A binder for this RNA polymerase sigma factor, from the Sinorhizobium/Ensifer group, has to deal with two kinds of chemistry at once. The site mixes greasy side chains, which favor burial, with charged groups and loop backbone, which need polar partners when they give up water.

The target sequence: MPAIGGHASRQSPLLEEQVVDLIPALRAFARTFTSASFEADDLVQETLLRALRSIEQFEPGTSLKSWLFTIMRNAFRTQYKIRTRESPGSTNCAELPIPTAPSQEWSVLNGELRSALGALSPEHREVLVLVAGFGMSYKEAADICDCAIGTIKSRLSRARDELTAQMHGNPLN

The starting design, a 67-residue minibinder with two helices: MAELLEQMFIQIMAMIDIIEEMIEENGDPDSEEIKELIRKLEKLIKIFLELAIENIKEIEEEDEEEE

Backbone model:
């Protein structure tokens, strides 16, 4: 009787279907880094291209979602470093021609919607999204964020404290 | 719980994309269609955040039990 499940580095076609099924999650994660939908689309596309080039490095039996999220975060960090170098002195990227929705009009329409998540630091928001939103384990989040598990635990605890404070004093309705 | 939260987050981000696109294409951010989507988005975000806080507490409790 052949061993079942011992040979997991198999079929690109089945793995490609799993990757396609994860595109909605990838796009949602990309939106946490980007200001506009076309930027999220570009990041998803870059992520998929990197994943295809490295598909043989994926270890079957491990989380495909975590692997893809790691690739996406790395791709974003590369793009962010390039933008920062191209606009020296503007670390908040205010000078970059980012084709986003008109920021003032959009801010008015969803200012209350963004206040709870927007009050979190980027690091706290990222861990909240990964662990609470996407169901990542502490280890998976640590791998994605390239930090220690203890760092993930402390960021998540602080995100919870900050959200709790926001929900008591800043209701969305 | 984790699967529900993931689907809610995906929907939240998709609604943001839809609203942003409608504003760019329509040019009328005060349309009733956009206002309705914003109201739905507000409710979904609130529910998501409430459930996320509960989920974080459960995760932290499970982690402490392993000690």
């Amino acid at each position: 009787m052949p061993a079942i499940g011992g040979h997991a580095s198999r079929q690109s076609p089945l793995l490609e279907e799993q990757v396609v099924d994860l595109i909605p999650a990838l796009r949602a994660f990309a939106r946490t880094f980007t200001s506009a939908s076309f930027e999220a689309d570009d990041l998803v596309q870059e992520t998929l291209l990197r994943a295809l080039r490295s598909i043989e490095q994926f270890e079957p039996g491990t989380s495909l979602k975590s692997w893809l999220f790691t690739i996406m975060r790395n791709a974003f960090r590369t793009q962010y470093k390039i933008r920062t170098r191209e606009s020296p002195g503007s670390t908040n990227c205010a000078e970059l021609p980012i084709p986003t929705a008109p920021s003032q009009e959009w801010s008015v329409l969803n200012g209350e919607l963004r206040s709870a998540l927007g009050a979190l630091s980027p690091e706290h928001r990222e861990v909240l999204v990964l662990v609470a939103g996407f169901g990542m384990s502490y280890k998976e989040a640590a791998d994605i964020c390239d930090c220690a598990i203890g760092t993930i635990k402390s960021r998540l605890s602080r995100a919870r404290d900050e959200l709790t404070a926001q929900m008591h004093g800043n209701p969305l309705n | 719980m984790a699967e529900l939260l993931e689907q809610m987050f995906i929907q939240i981000m998709a609604m943001i994309d839809i609203i942003e696109e409608m504003i760019e294409e329509n040019g009328d951010p005060d349309s009733e269609e956009i206002k309705e989507l914003i109201r739905k988005l507000e409710k979904l975000i609130k529910i998501f955040l409430e459930l996320a806080i509960e989920n974080i507490k459960e995760i932290e409790e499970e982690d402490e039990e392993e000690e």

All structures and changes in binding here are computed, and none has been confirmed by measurement. Each variant is built on and compared with the baseline, the best design so far. Edits always refer to the binder.

## Variant 1: positions 42, 46, 50

Following E to G at position 42, K to E at 46 and E to R at 50, predicted binding is about the same. G42 removes a negative charge near target E112, but position 46 loses contact with target L172 and N173, and the binder shifts. Gain and loss may cancel. The baseline stays.

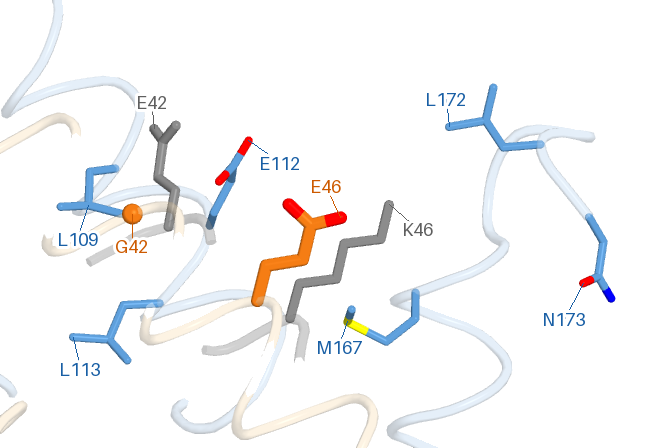
K to E at 46 and E to G at 42 near target E112 and L172, with old side chains gray, new ones orange and target residues blue. Here and below, any dashes link polar atoms that lie close in one sampled model; the discussion ignores those that don't recur across predictions.

## Variant 2: positions 6, 9, 41

Carrying E to L at position 6, F to L at 9 and L to I at 41, the modelled complex appears far less stable. In the baseline, E6 forms a salt bridge with target K65, and F9 nestles against target V129 and F134. Losing that charge or ring could matter, but the variant cannot be placed reliably, and it is dropped.

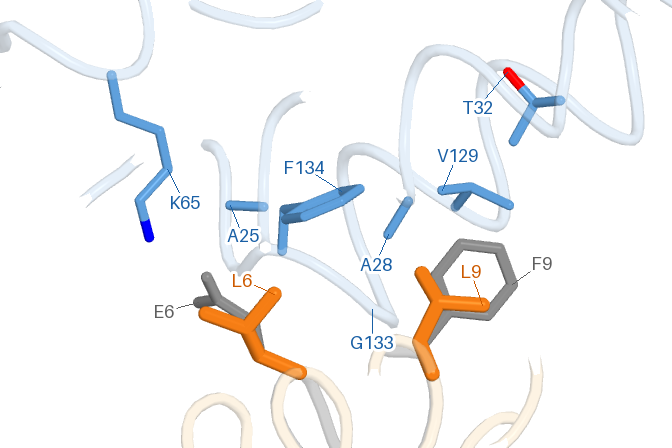
F to L at 9 and E to L at 6, near target K65 and F134.

## Variant 3: positions 6, 52, 63

Per the model, binding falls sharply after E to R at position 6, A to E at 52 and D to E at 63. No dependable structure emerges, though arginine would plausibly repel target K65, which E6 attracts. The baseline holds.

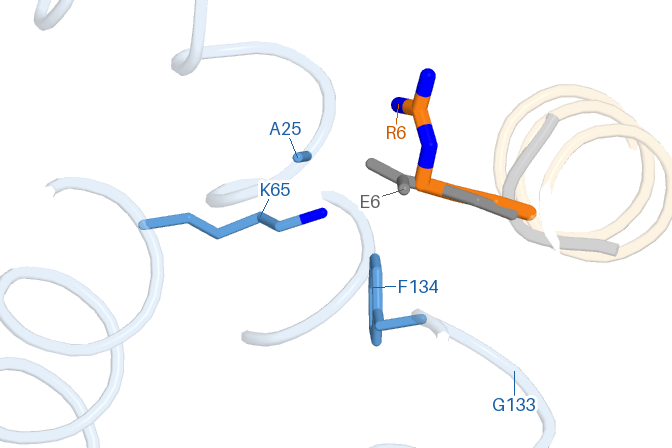
E to R at 6, near target K65 and F134.

## Variant 4: positions 13, 49, 50

With M to K at position 13, L to M at 49 and E to Y at 50, the binder is predicted to associate far less readily. M13 lies against target A28 and R31, where a positive lysine may be unwelcome. The new placement is too uncertain to confirm this, and the edits are discarded.

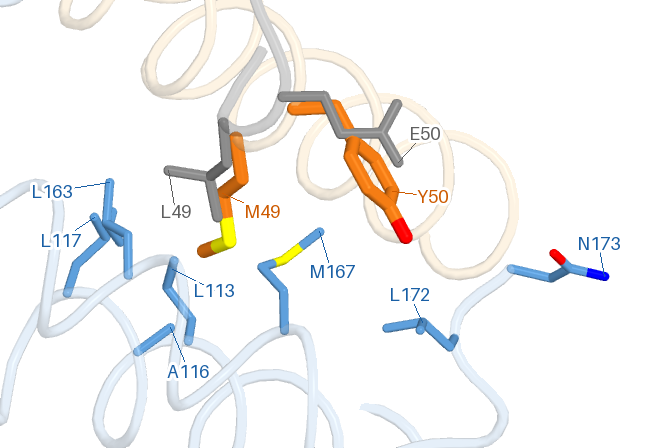
L to M at 49 and E to Y at 50, near target L163 and M167.

## Variant 5: positions 10, 20, 63

After I to V at position 10, E to D at 20 and D to N at 63, predicted affinity comes out behind the baseline. The shorter D20 trades a salt bridge to target R31 for a hydrogen bond to target W106, and neutral N63 loses the bridge to target K153. Weaker charge pairing is a likely cause. Nothing is kept.

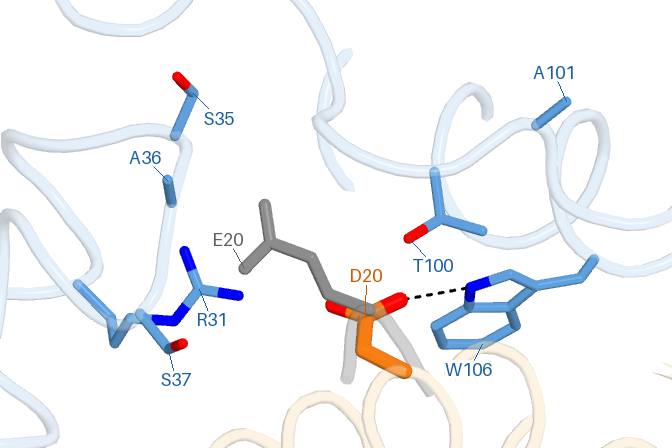
E to D at 20, near target R31 and W106.

## Variant 6: positions 45, 50, 53

A binder with I to A at position 45, E to T at 50 and I to V at 53 roughly matches the baseline in predicted binding. A45 and T50 only graze the target, while V53 still meets target L163. Bulk here seems dispensable, but the baseline is unchanged.

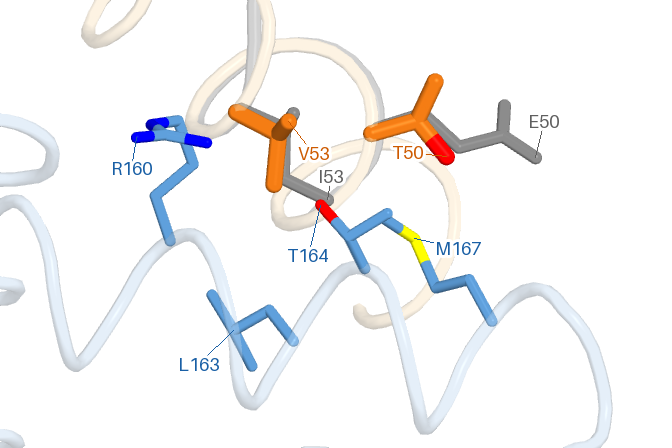
I to V at 53 and E to T at 50, near target L163 and M167.

## Variant 7: positions 22, 48, 64

Following M to L at position 22, F to W at 48 and E to G at 64, predicted binding is enhanced. The contacts do not explain why: positions 22 and 64 have no lasting contact with the target, and W48 only brushes target G133, where F48 rested. This becomes the baseline.

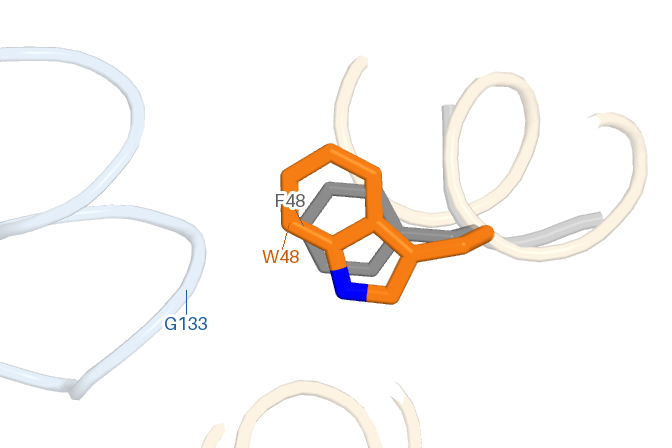
F to W at 48, beside target G133.

## Variant 8: positions 42, 55, 57

Carrying E to N at position 42, N to Y at 55 and K to E at 57, the modelled complex appears more stable. N42 removes the like charge beside target E112 and touches target L109. Y55 exchanges a hydrogen bond to the backbone of target A132 for packing against target V131 and A132, while E57 stays against target R160. Less repulsion and more burial may both help, and all three edits carry forward.

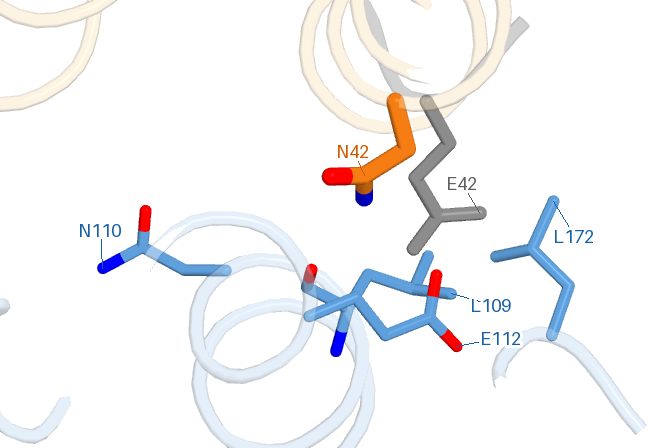
E to N at 42, near target L109 and E112.

## Variant 9: positions 16, 45, 46

Per the model, binding moves upward after I to Y at position 16, I to A at 45 and K to R at 46. Where I16 hardly reached the target, Y16 lies along target L109, G111, L113 and R114 and hydrogen bonds to the backbone of E112. A ring with a polar tip seems suited to this junction of loop and helix. A45 keeps contact with target L113 and R46 makes only glancing contact, though either may contribute. All three join the baseline.

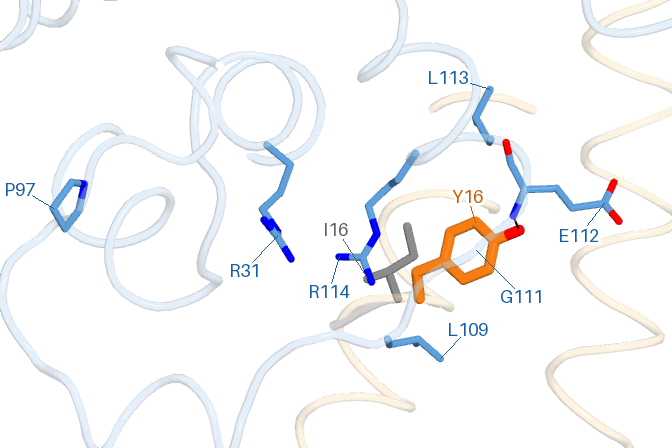
I to Y at 16, near target L109, E112 and R114.

## Variant 10: positions 3, 13, 55

With E to K at position 3, M to F at 13 and Y to F at 55, the binder is predicted to associate more readily. F13 keeps target A28 and R31 and trades R114 for T32 and L113, perhaps filling that space better than flexible methionine. F55 holds the same contacts without a hydroxyl, and K3 has no steady partner. This is the new baseline.

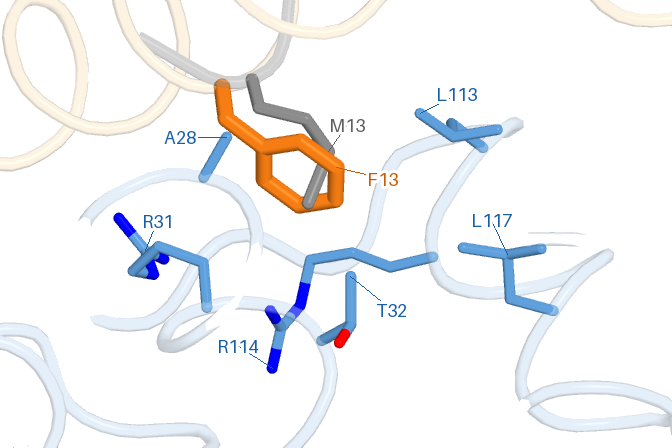
M to F at 13, near target A28, T32 and L113.

## Variant 11: positions 6, 13, 16

After E to R at position 6, F to V at 13 and Y to E at 16, predicted affinity comes out behind. R6 puts a like charge beside target K65, and V13 reaches only target A28. E16 gains a salt bridge to target R114 but loses the tyrosine's loop contacts. The new bridge apparently cannot cover these losses, and the baseline stands.

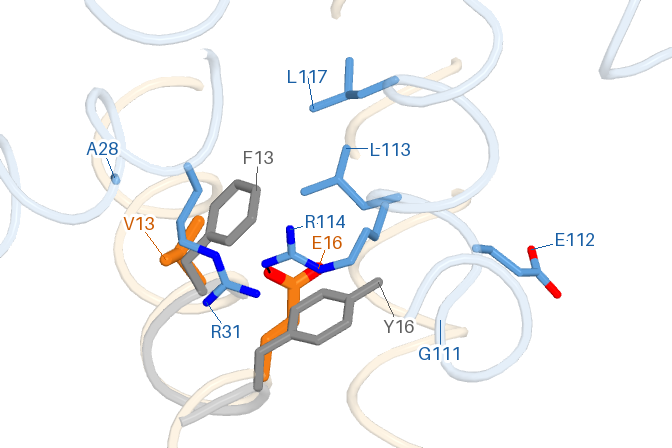
Y to E at 16 and F to V at 13, near target A28 and R114.

## Variant 12: positions 17, 54, 57

A binder with D to A at position 17, E to P at 54 and E to K at 57 is predicted to underperform the baseline. A17 gives up salt bridges to target R27 and R31, and K57 withdraws from target R160. Proline may also strain the binder's second helix. The edits are dropped.

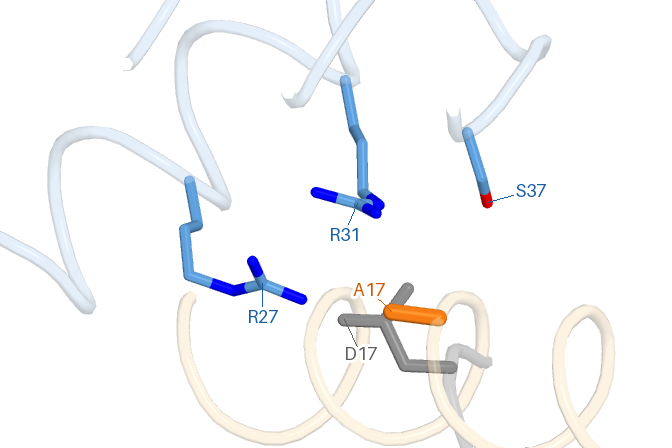
D to A at 17, near target R27 and R31.

## Variant 13: positions 23, 46, 57

Following I to S at position 23, R to L at 46 and E to Q at 57, predicted binding is reduced. In the current baseline, R46 forms a salt bridge with target E112, which leucine can touch but cannot pair with. That loss may add to looser contact between Q57 and target R160, and between binder Y16 and the target loop. None carries forward.

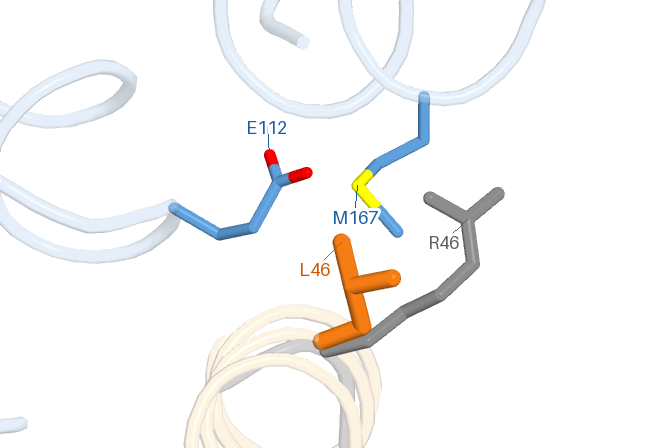
R to L at 46, near target E112 and M167.

## Variant 14: positions 20, 48, 63

Carrying E to L at position 20, W to I at 48 and D to V at 63, the modelled complex appears far less stable. Salt bridges from E20 to target R31 and from D63 to target K153 vanish. W48 by now rests on target L113 and A132, which I48 fails to reach. Greasiness alone seems a poor substitute for charge and reach, and the baseline remains.

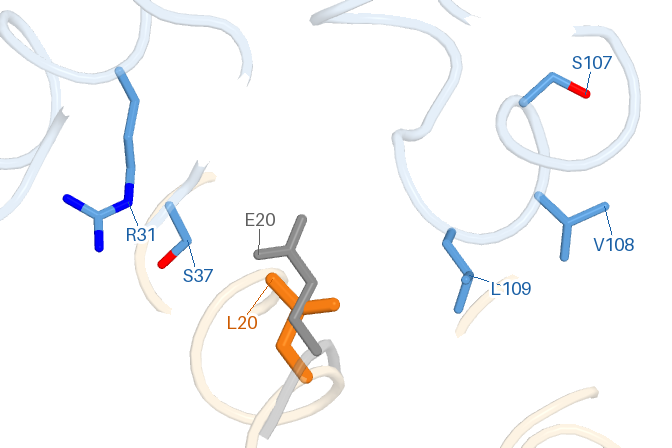
E to L at 20, near target R31 and L109.

## Variant 15: positions 12, 19, 48

Per the model, binding drops steeply after I to S at position 12, I to V at 19 and W to G at 48. S12 scarcely meets target L113, V19 loses target L109, and G48 has no side chain to offer. Together they probably hollow out the hydrophobic interface. The variant is set aside.

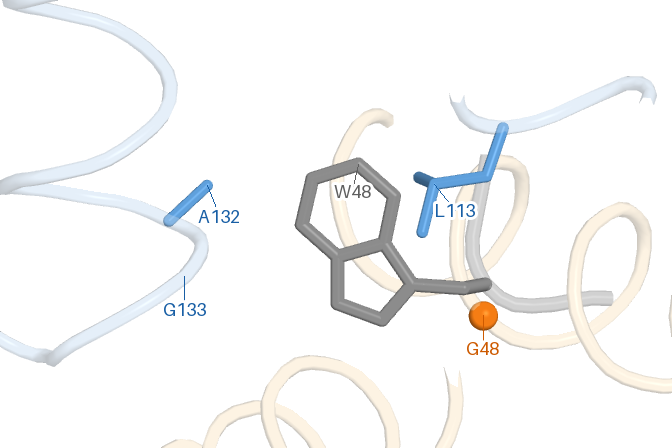
W to G at 48, near target L113 and A132.

## Variant 16: positions 10, 16, 17

With I to H at position 10, Y to W at 16 and D to P at 17, the binder is expected to associate far less readily. H10 largely leaves target P24 and A25, and W16 touches the target loop without tyrosine's hydrogen bonds. P17 forfeits the bridges to target R27 and R31 and may kink the first helix. Nothing is kept.

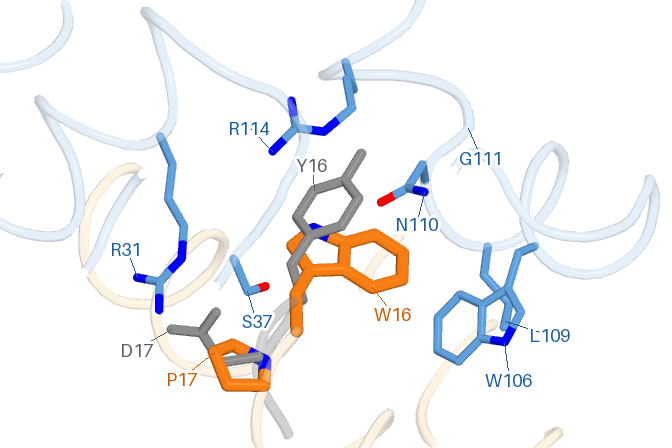
Y to W at 16 and D to P at 17, near target R31 and N110.

## Variant 17: positions 9, 49, 57

After F to E at position 9, L to S at 49 and E to K at 57, predicted affinity comes out far behind. In the baseline, F9 sits among target L113, L117, V129 and F134, and L49 among target L113, A116, L163 and M167. Burying polar groups there is probably costly, though there is no trustworthy structure to check. The baseline holds.

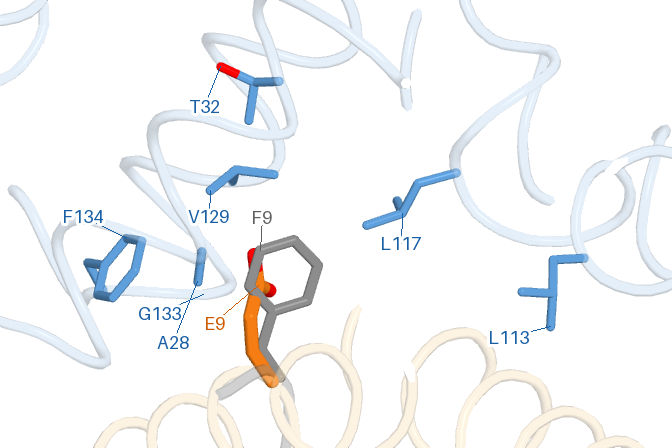
F to E at 9, near target L117, V129 and F134.

## Variant 18: positions 10, 45, 49

A binder with I to V at position 10, A to M at 45 and L to F at 49 is predicted to underperform by a wide margin. The edited residues keep most of their partners, but binder F49 and I12 lose target L113, and binder F9 loses target L117. The added bulk may wedge the surfaces apart. These edits are discarded.

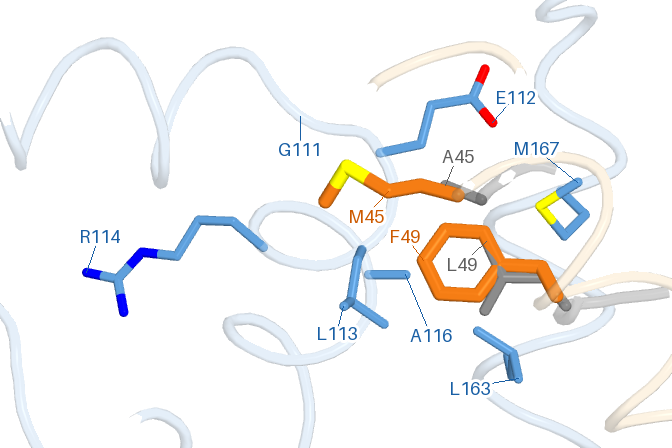
L to F at 49 and A to M at 45, near target L113 and A116.

## Variant 19: positions 13, 29, 48

Following F to V at position 13, P to F at 29 and W to I at 48, predicted binding is greatly reduced. V13 and I48 both lose target L113, along with target T32 and A132 respectively. F29, in the binder's loop, picks up target V108, apparently too little to replace the lost rings. The baseline stays.

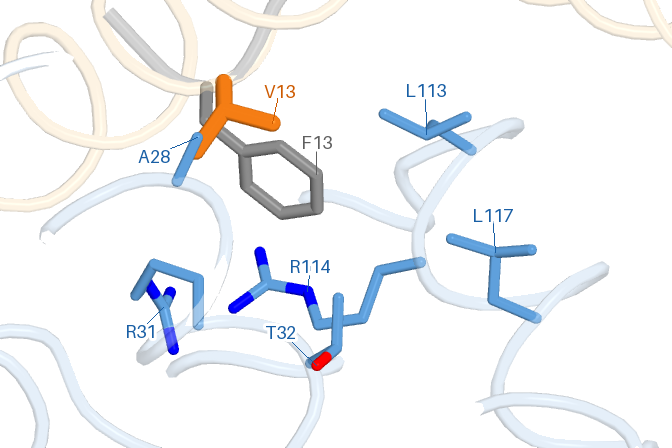
F to V at 13, near target A28, T32 and L113.

## What this target wants

The best design is variant 10, which accumulates the edits of variants 7 through 10 and is predicted to bind far better than the start.

Its sequence: MAKLLEQMFIQIFAMYDIIEELIEENGDPDSEEIKELIRKLNKLARIWLELAIEFIEEIEEEDGEEE

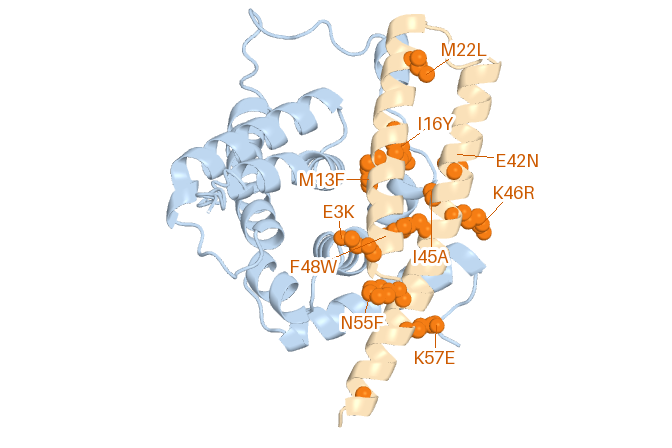
The final complex, with the target pale blue, the binder pale orange and side chains that differ from the start as orange spheres.

Because the edits come in groups, each position's role is an inference. The predictions favor a hydrophobic center around target L113, built from aromatic rings at binder positions 9, 13 and 48 and aliphatic side chains at 12 and 49, with alanine sufficient at 45. Beside it, they favor tyrosine at 16, which both packs and hydrogen bonds to the target backbone, and a ring at 55 over target V131 and A132.

Around that center, they favor complementary charges: binder E6 for target K65, D17 for target R27 and R31, E20 for target R31, R46 for target E112 and D63 for target K153. Binder E60, never edited, pairs with target R160, and neutral N42 suits the spot beside target E112. The modelled outcomes argue against breaking these pairs, putting proline in the helices, shrinking the central rings, making the center polar, or crowding positions 45 and 49 together.